Heavy- and light-chain changes against a DUF721 domain, trial by trial

The target is a DUF721 domain-containing protein from a Planctomycetota bacterium, and the binder is an antibody Fv. Every structure and every change in binding described here is a computational model's prediction, not a laboratory observation. Residues are numbered sequentially along each chain.

Target sequence: MAEHRKRSPHDADSIGDILDSWLAKVERETMGPTQRVAAAWQGVIRENERFKKTRVAAFRSGVAVIEVASPPLCAELAQFQRTRLLERLKEFMEGDPVVRDLRFRLGAF

Starting binder, heavy and light chains: VH: EVQLVESGGGLVQPGGSLRLSCAASGFTISGKTMSWVRQAPGKGPEWVANIDSIFDDIHYVDSVKGRFTISRDNAKNSLYLQMNSLRAEDTAVYYCARLNPKYRTLKYWGQGTLVTVSS VL: DIQMTQSPSSLSASVGDRVTVTCRASEFLKNNVNWYQQKPGKAPKVLIYATSSLQSGVPSRFSGSGSGTDFTLTISSLQPEDFATYYCQQVNYYSSTFGQGTKLEIK

Predicted structure:
């Protein structure tokens, strides 16, 4: 871990620096692949009211499953927007994890 | 390689109209977020408009709303800015640019086209 | 409506100097400030994104930092090719605002 060795000893002793480093580590360790995809999906849909009632329901074997509350929206996403949304999601994920496909299904919420 | 080439700038009187074009190559404009950014002489850049192909998500800076229209033609791989009711304060070099949707940086810019609004 | 105010508006420095440009936002921002370099007759070029991340292909002598309302761009050892005007940019989903610029003159 290059950051710890790079820091001066007195900076590494500061309670603020230690706490910030520890909190960042805990965040990374508690966020699994599905939660990372969900966070990216929130970035993709952020501020777009059309996507307000969507969520990542599952992520398995490179496939993200998005639940959509509106049947007309679900049909539109699956038929006309899937490729564009997948490319956008990949841009947000930057390969961590790798997402190969998006699937859409109806959900209640 | 990504290239953006603007055209359509020129001298126009206040109240006039002008249509700017931006030809894209090296990528497909459909599915990308595209922007127009202008820079008045001696001033910093000013964002003018964005278009995102997902659900026609279009936004304008307040000073141009109702006067300017951003659009694209996917068959020609081109972005457009229709400018109506032009004012002296619209005088600037106009750039088209591709927006990174995550960080909202403008990494790819054209060379710019000059619009001068003067009586 | 967020305003970005840069200081100084212009700056003279020698090759090898450490140079700092400051940008102040009119309200609190989260890591959503970008920095650009613009040379005469050219479009701006991204240097820094997300406050402190270095754009690919940009020399490591450039760095960014800041939080809240105060953000800085630092050039650790000024080179002759760094003569340019520098702009900060705050971003959100709908729009963005650039600072008015800092012109860096060599010597």
């Amino acid at each position: 871990m290059a950051e710890h060795r790079k820091r001066s000893p007195h900076d590494a002793d500061s309670i603020g620096d230690i706490l910030d480093s520890w909190l960042a580590k805990v965040e990374r360790e508690t966020m699994g692949p599905t939660q990372r995809v969900a966070a990216a999906w929130q970035g993709v849909i952020r501020e777009n009211e059309r996507f307000k009632k969507t969520r990542v329901a599952a992520f398995r074997s490179g496939v993200a499953v998005i639940e959509v509350a509106s049947p007309p929206l679900c049909a539109e996403l699956a038929q006309f927007q899937r490729t564009r949304l997948l490319e956008r999601l990949k841009e947000f994920m930057e390969g961590d994890p790798v997402v190969r496909d998006l699937r859409f299904r109806l959900g209640a919420f | 390689e990504v290239q953006l080439v603007e055209s359509g700038g020129g001298l126009v009187q206040p109240g006039g109209s002008l249509r700017l074009s931006c030809a894209a190559s090296g990528f497909t404009i459909s599915g990308k977020t595209m922007s127009w950014v202008r820079q008045a002489p001696g001033k910093g850049p000013e964002w003018v408009a964005n278009i995102d192909s997902i659900f026609d998500d279009i936004h304008y800076v307040d000073s141009v709303k109702g006067r300017f229209t951003i659009s694209r033609d996917n068959a020609k791989n081109s972005l457009y800015l229709q400018m109506n009711s032009l004012r002296a304060e619209d005088t600037a070099v106009y750039y088209c640019a591709r927006l990174n949707p995550k960080y909202r940086t403008l990494k790819y810019w054209g060379q710019g086209t000059l619009v001068t609004v003067s009586s | 409506d967020i305003q970005m105010t840069q200081s100084p508006s212009s700056l003279s420095a020698s090759v090898g100097d450490r140079v700092t440009v400051t940008c102040r936002a009119s309200e609190f921002l989260k890591n959503n400030v970008n920095w650009y370099q613009q040379k005469p007759g050219k479009a701006p070029k991204v240097l820094i994104y997300a406050t402190s991340s270095l754009q690919s292909g940009v020399p490591s002598r450039f760095s960014g930092s800041g939080s809240g309302t105060d953000f800085t761009l630092t050039i650790s050892s000024l080179q002759p090719e760094d003569f340019a005007t520098y702009y900060c940019q705050q971003v959100n989903y709908y729009s963005s605002t650039f600072g008015q610029g800092t012109k860096l003159e060599i010597k």

1. Trial 1 makes two changes to the starting design, heavy Ser53Phe/light Tyr94Phe. The modelled interaction gets much weaker, so the template stays as it is. Heavy Ser53 sits in CDR-H2, where its backbone hydrogen-bonds to target Arg84. Light Tyr94, in CDR-L3, only grazes target Glu47. The model finds no reliable placement for the variant, so its new contacts can't be read. Phe is far bulkier than Ser, and crowding at heavy 53 is a plausible cause, though the light-chain change was made at the same time.

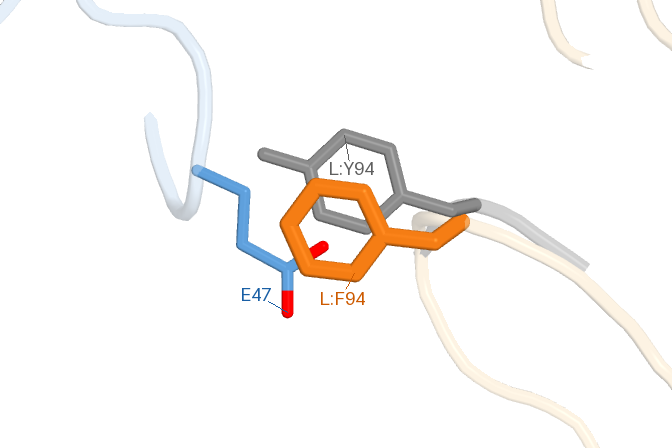
Light Tyr94Phe beside target Glu47 (blue), with the old side chain in gray and the new one in orange, the variant laid onto the template's pose. These views use one predicted model apiece and draw its polar contacts as dashes; a bond that most other predictions lack is treated as absent in the text.

2. Trial 2 makes a single change, heavy Arg104Asn in CDR-H3. The modelled interaction gets much weaker, and Arg104 stays in the template. Before the change, Arg104 comes only marginally close to target Arg46, another positive residue. Removing a positive charge there might look harmless or even helpful, yet the model can no longer place the binder with any certainty. The contacts don't explain this result. Arg104 may matter in some way that a list of target contacts doesn't show.

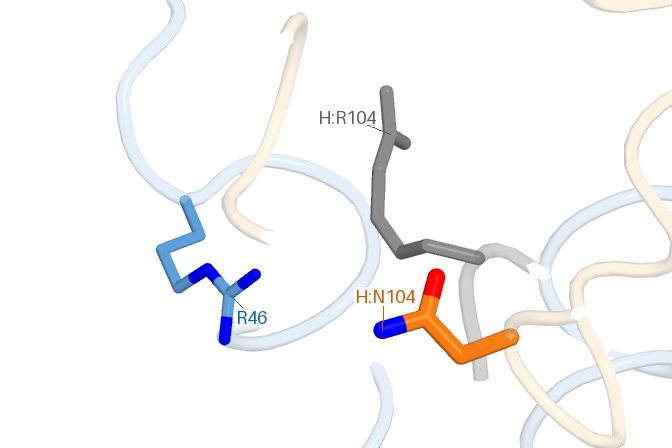
Heavy Arg104Asn near target Arg46, the variant laid onto the template's pose.

3. Trial 3 combines two CDR-H2 changes, heavy Asp52Arg/Ile54Met. The modelled interaction gets much weaker, and neither change is kept. In the template, Asp52 forms a salt bridge with target Arg88, while Ile54 rests against Phe51, Arg84 and Leu85. No dependable pose emerges for the variant. Arg at position 52 gives up the salt bridge and sets a positive charge where a positive partner waits, which probably hurts. Ile54Met is a milder swap between nonpolar side chains, but its own effect can't be separated here.

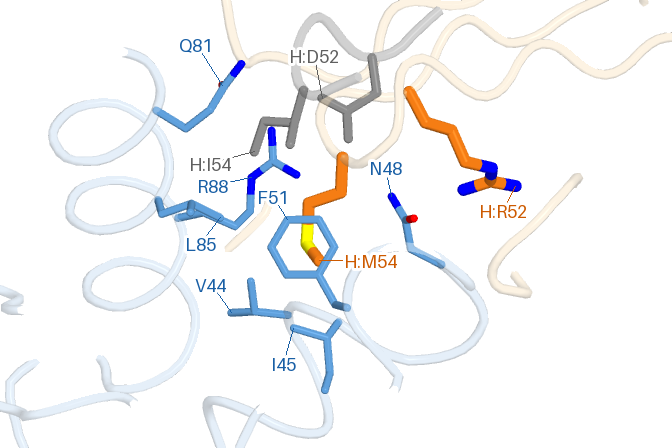
Heavy Asp52Arg and Ile54Met with target residues including Phe51, Leu85 and Arg88, the variant laid onto the template's pose.

4. Trial 4 pairs heavy Phe55Lys in CDR-H2 with heavy Pro101Asp in CDR-H3. The modelled interaction gets much weaker, and the template is unchanged. Phe55 lies against target Arg50, Phe51, Glu76 and Gln81; Pro101 touches Arg88, Glu91 and Phe92. Once both are replaced, the model loses a trustworthy arrangement. Each change puts a charge in place of a nonpolar side chain, and a likely cost is the loss of greasy contact with Phe51 and Phe92. Which of the two does more damage is unknown.

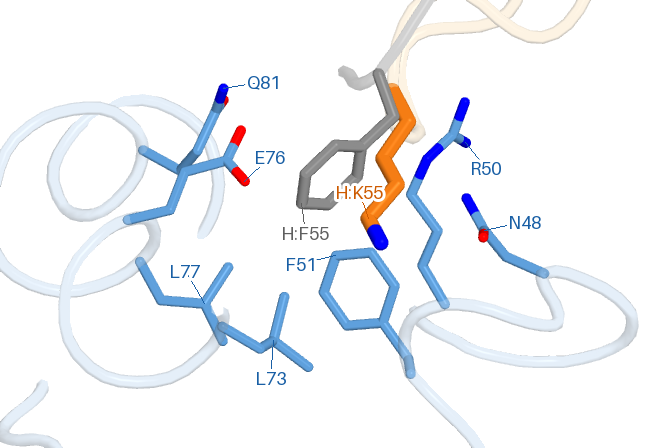
Heavy Phe55Lys among target residues including Arg50, Phe51, Glu76 and Gln81, the variant laid onto the template's pose.

5. Trial 5 tests heavy Gly31Gln/Phe55Leu, one change in CDR-H1 and one in CDR-H2. The modelled interaction stays about the same, so the template is kept. Gln31, like Gly31 before it, only skims target Arg88. Leu55 touches the same four residues as Phe55 did: Arg50, Phe51, Glu76 and Gln81. Elsewhere, heavy Pro101 loses its contact with Glu91. Leu is smaller than Phe and not aromatic, but it is still nonpolar, which may be why the surface at position 55 accepts it.

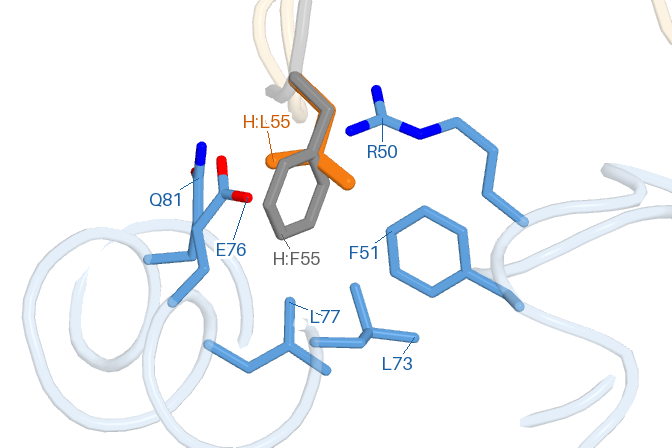
Heavy Phe55Leu with target residues including Arg50, Phe51, Glu76 and Gln81, the old binder laid onto the new pose.

6. Trial 6 makes four changes at once, heavy Gly31Gln/Ser53Tyr/Lys102Val and light Tyr93Lys. The modelled interaction gets much weaker, and all four are dropped. Heavy Lys102, in CDR-H3, has the most to lose: its side chain hydrogen-bonds to the backbone of target Phe92, lies along Phe92, and forms a salt bridge with Glu94. Val has no charge or polar group to replace those bonds. Light Tyr93 touches Glu47, and Ser53 offers its backbone to Arg84. The variant has no reliable pose, and with four changes the blame can't be assigned, though losing Lys102's charge is a reasonable suspect.

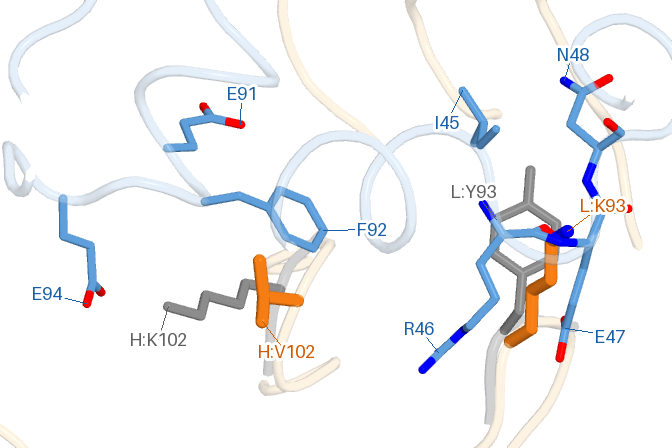
Heavy Lys102Val and light Tyr93Lys with target residues including Glu47, Phe92 and Glu94, the variant laid onto the template's pose.

7. Trial 7 makes one change, heavy Ser30Asp in CDR-H1. The modelled interaction gets stronger, and Asp30 joins the template. Ser30 has little to do with target Arg84, whereas Asp30 lies against it and forms a salt bridge. The binder also shifts, and this costs three earlier features: the salt bridge between heavy Lys32 and Glu91, the backbone hydrogen bond from heavy Ser53 to Arg84, and the unfavorable closeness of heavy Arg72 to Arg84. Because the change stands alone, the gain belongs to it, and the new pairing of opposite charges is the likeliest reason.

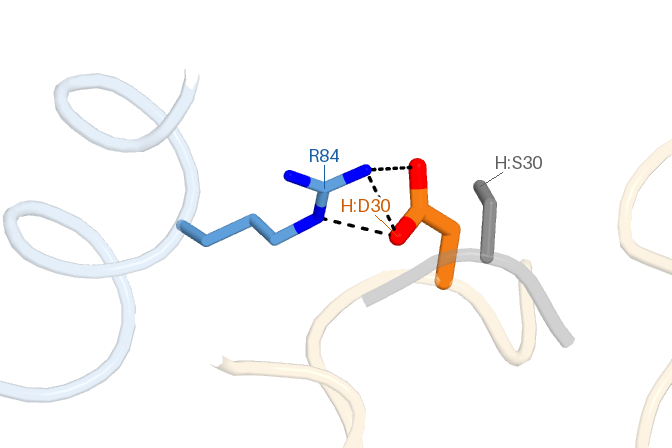
Heavy Ser30Asp beside target Arg84, old side chain in gray and new one in orange.

8. Trial 8 changes heavy Phe55Tyr/Arg98Asn. The modelled interaction gets much weaker, so the template from trial 7 stands. In that shifted pose, Phe55 touches only Phe51 on the target, and Arg98, in CDR-H3, just reaches Glu91. The variant can't be placed with confidence. Tyr keeps the aromatic ring but adds a polar hydroxyl, which may sit poorly against a nonpolar neighbor. Arg98Asn also removes a positive charge near a negative residue, so either change could be responsible.

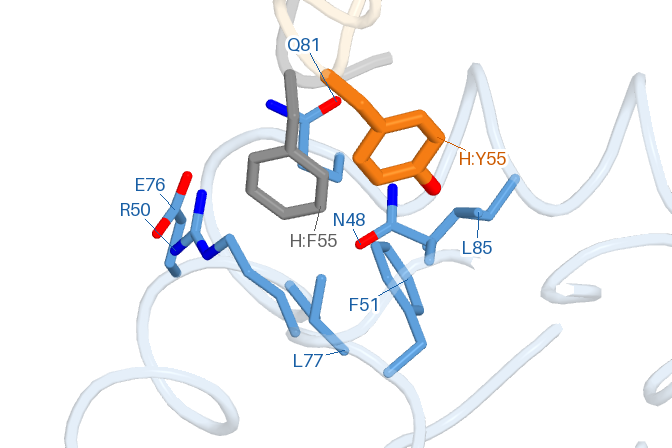
Heavy Phe55Tyr with target residues including Arg50, Phe51 and Gln81, the variant laid onto the template's pose.

9. Trial 9 makes four heavy-chain changes, Gly31Asn/Ile54Leu/Pro101Ala/Tyr103Arg. The modelled interaction gets stronger, and all four enter the template. Gly31 gives up a backbone hydrogen bond to Arg88, and Asn31 instead rests against Glu87. Leu54 keeps Leu85 and Arg88 but loses Arg84. Ala101 stays on Arg88 and gains a backbone hydrogen bond to Glu91. At position 103, in CDR-H3, a hydrogen bond to Glu94 becomes a salt bridge. The pose shifts again, returning heavy Arg72 to the neighborhood of like-charged Arg84. Arg103's charge offers a sensible partial explanation, but no single change can claim the gain.

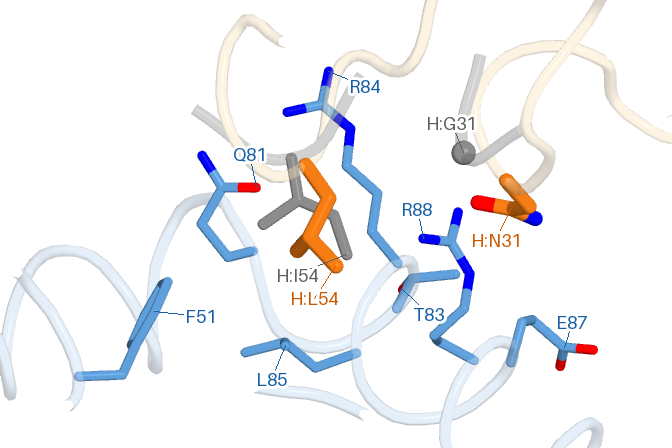
Heavy Gly31Asn and Ile54Leu with target residues including Leu85, Glu87 and Arg88.

10. Trial 10 changes heavy Asp30Glu/Asp52Ser. The modelled interaction gets much weaker, and both Asp residues stay. Asp30 is bonded to Arg84 and Asp52 to Arg88, each through a salt bridge. Glu keeps the negative charge at position 30 on a longer side chain, while Ser removes the charge at position 52 altogether. No firm pose results. Losing the charge opposite Arg88 is the more obvious harm, although the longer reach at position 30 can't be ruled out as a contributor.

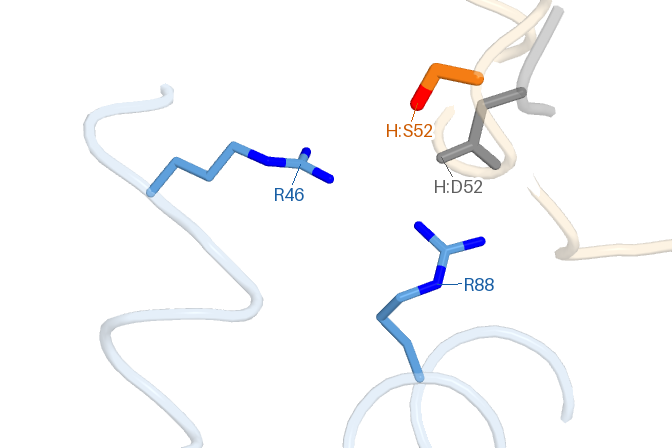
Heavy Asp52Ser near target Arg46 and Arg88, the variant laid onto the template's pose.

11. Trial 11 changes two neighbors in CDR-H1, heavy Lys32Tyr/Thr33Ile. The modelled interaction gets stronger, and both changes are carried forward. Lys32 has a salt bridge with Glu91, which Tyr32 exchanges for a hydrogen bond to Glu87 and contact along Glu91. Thr33 hardly meets Arg88, while Ile33 rests firmly against it. The added contact surface probably outweighs the lost salt bridge, but the two changes arrive together and their shares are unknown.

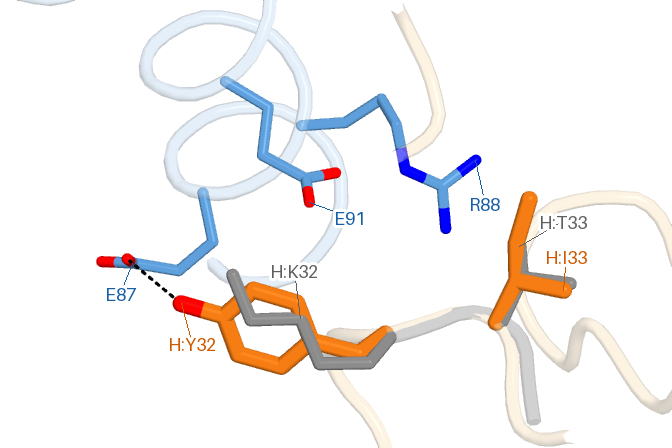
Heavy Lys32Tyr and Thr33Ile with target Glu87, Arg88 and Glu91.

12. Trial 12 returns to CDR-H2 with heavy Asp52Tyr/Leu54Glu. The modelled interaction gets much weaker, and the template is untouched. Asp52 holds its salt bridge to Arg88, and Leu54 covers Leu85 and Arg88. The model can't settle on a pose for the variant. Tyr lacks the negative charge that pairs with Arg88. Glu54 does bring a negative charge nearby, but it also gives up a nonpolar side chain beside Leu85, and that trade seems a poor one.

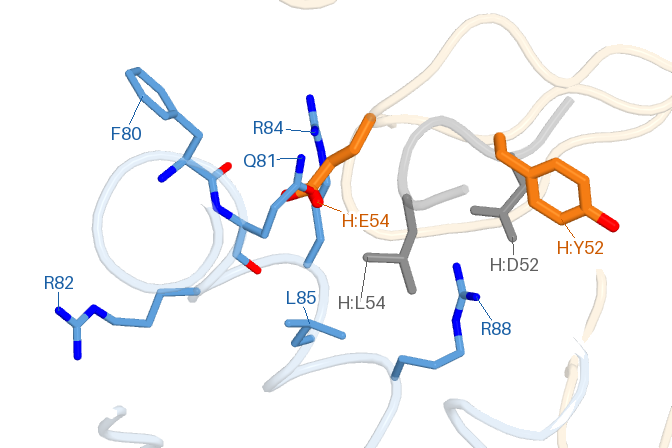
Heavy Asp52Tyr and Leu54Glu with target residues including Arg84, Leu85 and Arg88, the variant laid onto the template's pose.

13. Trial 13 makes two CDR-H3 changes, heavy Leu99Lys/Lys102Ile. The modelled interaction gets much weaker, and neither is adopted. This time the variant has a readable pose, though a shifted one. Lys99, like Leu99, stays at the edge of Glu91. Ile102 settles among Leu23, Ala40, Gly43, Val44 and Phe92, but the salt bridge to Glu94 and the hydrogen bond to Phe92's backbone are gone. Heavy Ile33 also leaves Arg88, and Ala101 leaves Phe92, while Asp30 and Asn31 gain backbone hydrogen bonds to Arg84 and Arg88. The new nonpolar contacts apparently don't repay the loss of Lys102's charge.

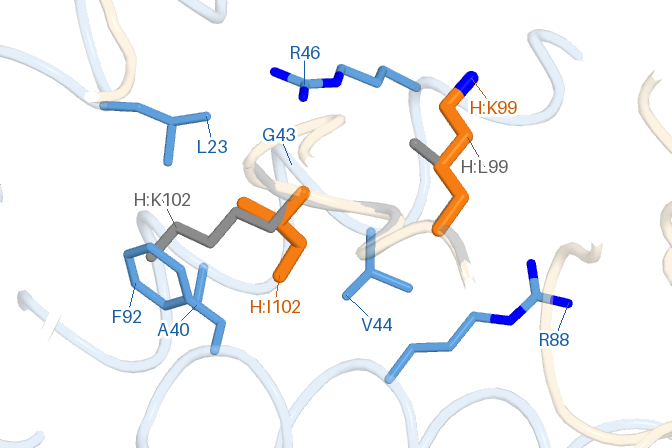
Heavy Leu99Lys and Lys102Ile with target residues including Leu23, Val44 and Phe92, the old binder laid onto the new pose.

14. Trial 14 changes heavy Tyr32Ile/Asp52Asn. The modelled interaction gets much weaker, and the template keeps Tyr32 and Asp52. Tyr32 hydrogen-bonds to Glu87 and lies against Glu91; Ile can't form that hydrogen bond. Asn is close to Asp in size but neutral, so the salt bridge to Arg88 goes. The variant has no well-defined pose. Asn's similar size suggests that charge, more than shape, is what counts at position 52, with the caveat that position 32 changes too.

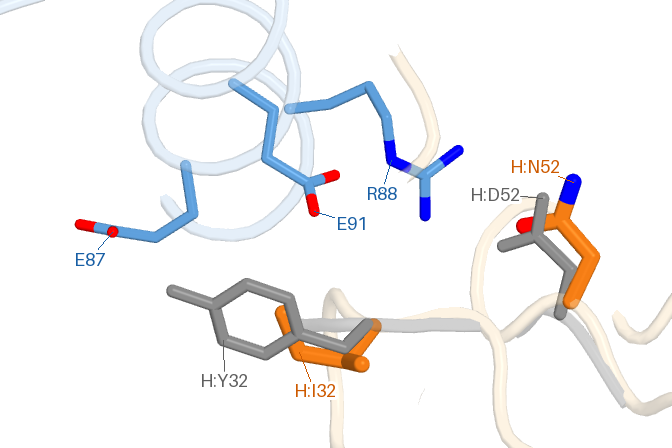
Heavy Tyr32Ile and Asp52Asn with target Glu87, Arg88 and Glu91, the variant laid onto the template's pose.

15. Trial 15 changes heavy Ile33Thr/light Tyr94Ser. The modelled interaction gets weaker, though not drastically, and the template is retained. Thr33 falls back to a marginal touch on Arg88, where Ile33 had solid contact. Light position 94 has no lasting contact with the target before or after. Heavy Asn31 gains a backbone hydrogen bond to Arg88, evidently not enough to compensate. The smaller contact of Thr33 is the likelier cause, but the light-chain change can't be excluded.

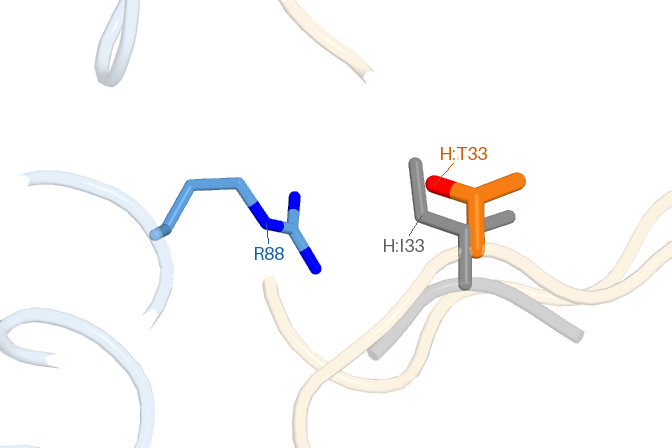
Heavy Ile33Thr beside target Arg88.

16. Trial 16 changes heavy Phe55Met/Asp57Ser, both in CDR-H2. The modelled interaction gets stronger, and both changes are accepted. Met55 touches the same two target residues as Phe55 did, Asn48 and Phe51. Position 57 has no steady target contact with either residue. The contacts therefore don't explain the improvement; they show only that Met, flexible and nonpolar, can take over Phe's place.

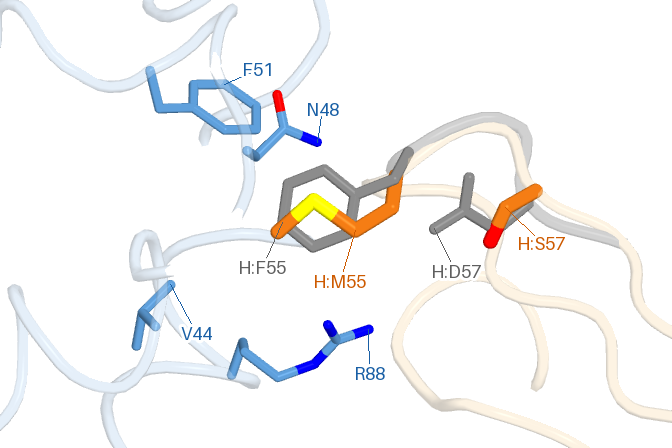
Heavy Phe55Met and Asp57Ser with target Val44, Asn48, Phe51 and Arg88, the old binder laid onto the new pose.

The design from trial 16 is the overall best, with a modelled interaction much stronger than that of the starting design. It carries heavy Ser30Asp, Gly31Asn, Lys32Tyr, Thr33Ile, Ile54Leu, Phe55Met, Asp57Ser, Pro101Ala and Tyr103Arg, and its light chain is unchanged.

Final binder, heavy and light chains: VH: EVQLVESGGGLVQPGGSLRLSCAASGFTIDNYIMSWVRQAPGKGPEWVANIDSLMDSIHYVDSVKGRFTISRDNAKNSLYLQMNSLRAEDTAVYYCARLNAKRRTLKYWGQGTLVTVSS VL: DIQMTQSPSSLSASVGDRVTVTCRASEFLKNNVNWYQQKPGKAPKVLIYATSSLQSGVPSRFSGSGSGTDFTLTISSLQPEDFATYYCQQVNYYSSTFGQGTKLEIK

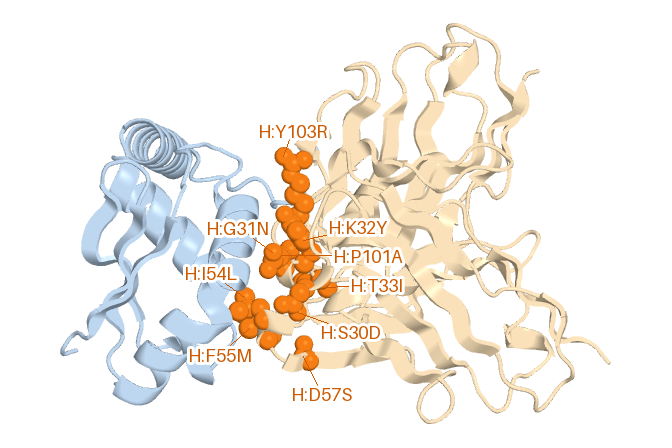
The whole final complex, with the target in pale blue, the binder in pale orange, and the side chains that differ from the start as orange spheres.

What this target wants, as far as the predictions go, is a heavy chain that matches its charges and covers the nonpolar patches between them. All the contacts in the final modelled interface come from that chain.

Target Arg84 and Arg88 favor negative partners. Asp30 serves the first, on the evidence of a change made alone. Asp52 serves the second, and all four replacements tried there accompany much weaker predictions, always alongside another change. At the other end, Glu94 favors positive side chains: Lys102, which also bonds to Phe92's backbone, and Arg103. Both nonpolar replacements of Lys102 coincide with large losses.

Between these charges, the predictions favor Tyr32 against Glu87 and Glu91, and a nonpolar Ile33 against Arg88. Position 54 suits Leu, and position 55 accepts Leu or Met, while Lys and Tyr at 55 appear only in failing pairs. A small Ala101 fits near Arg88 and Phe92.

The things to avoid are charges in place of nonpolar contacts at 54, 55 and 101, bulky aromatics at Ser53, and the loss of Arg104, whose importance the contacts leave unexplained. Most of these lessons come from changes made together, so they are best treated as leads to test one at a time.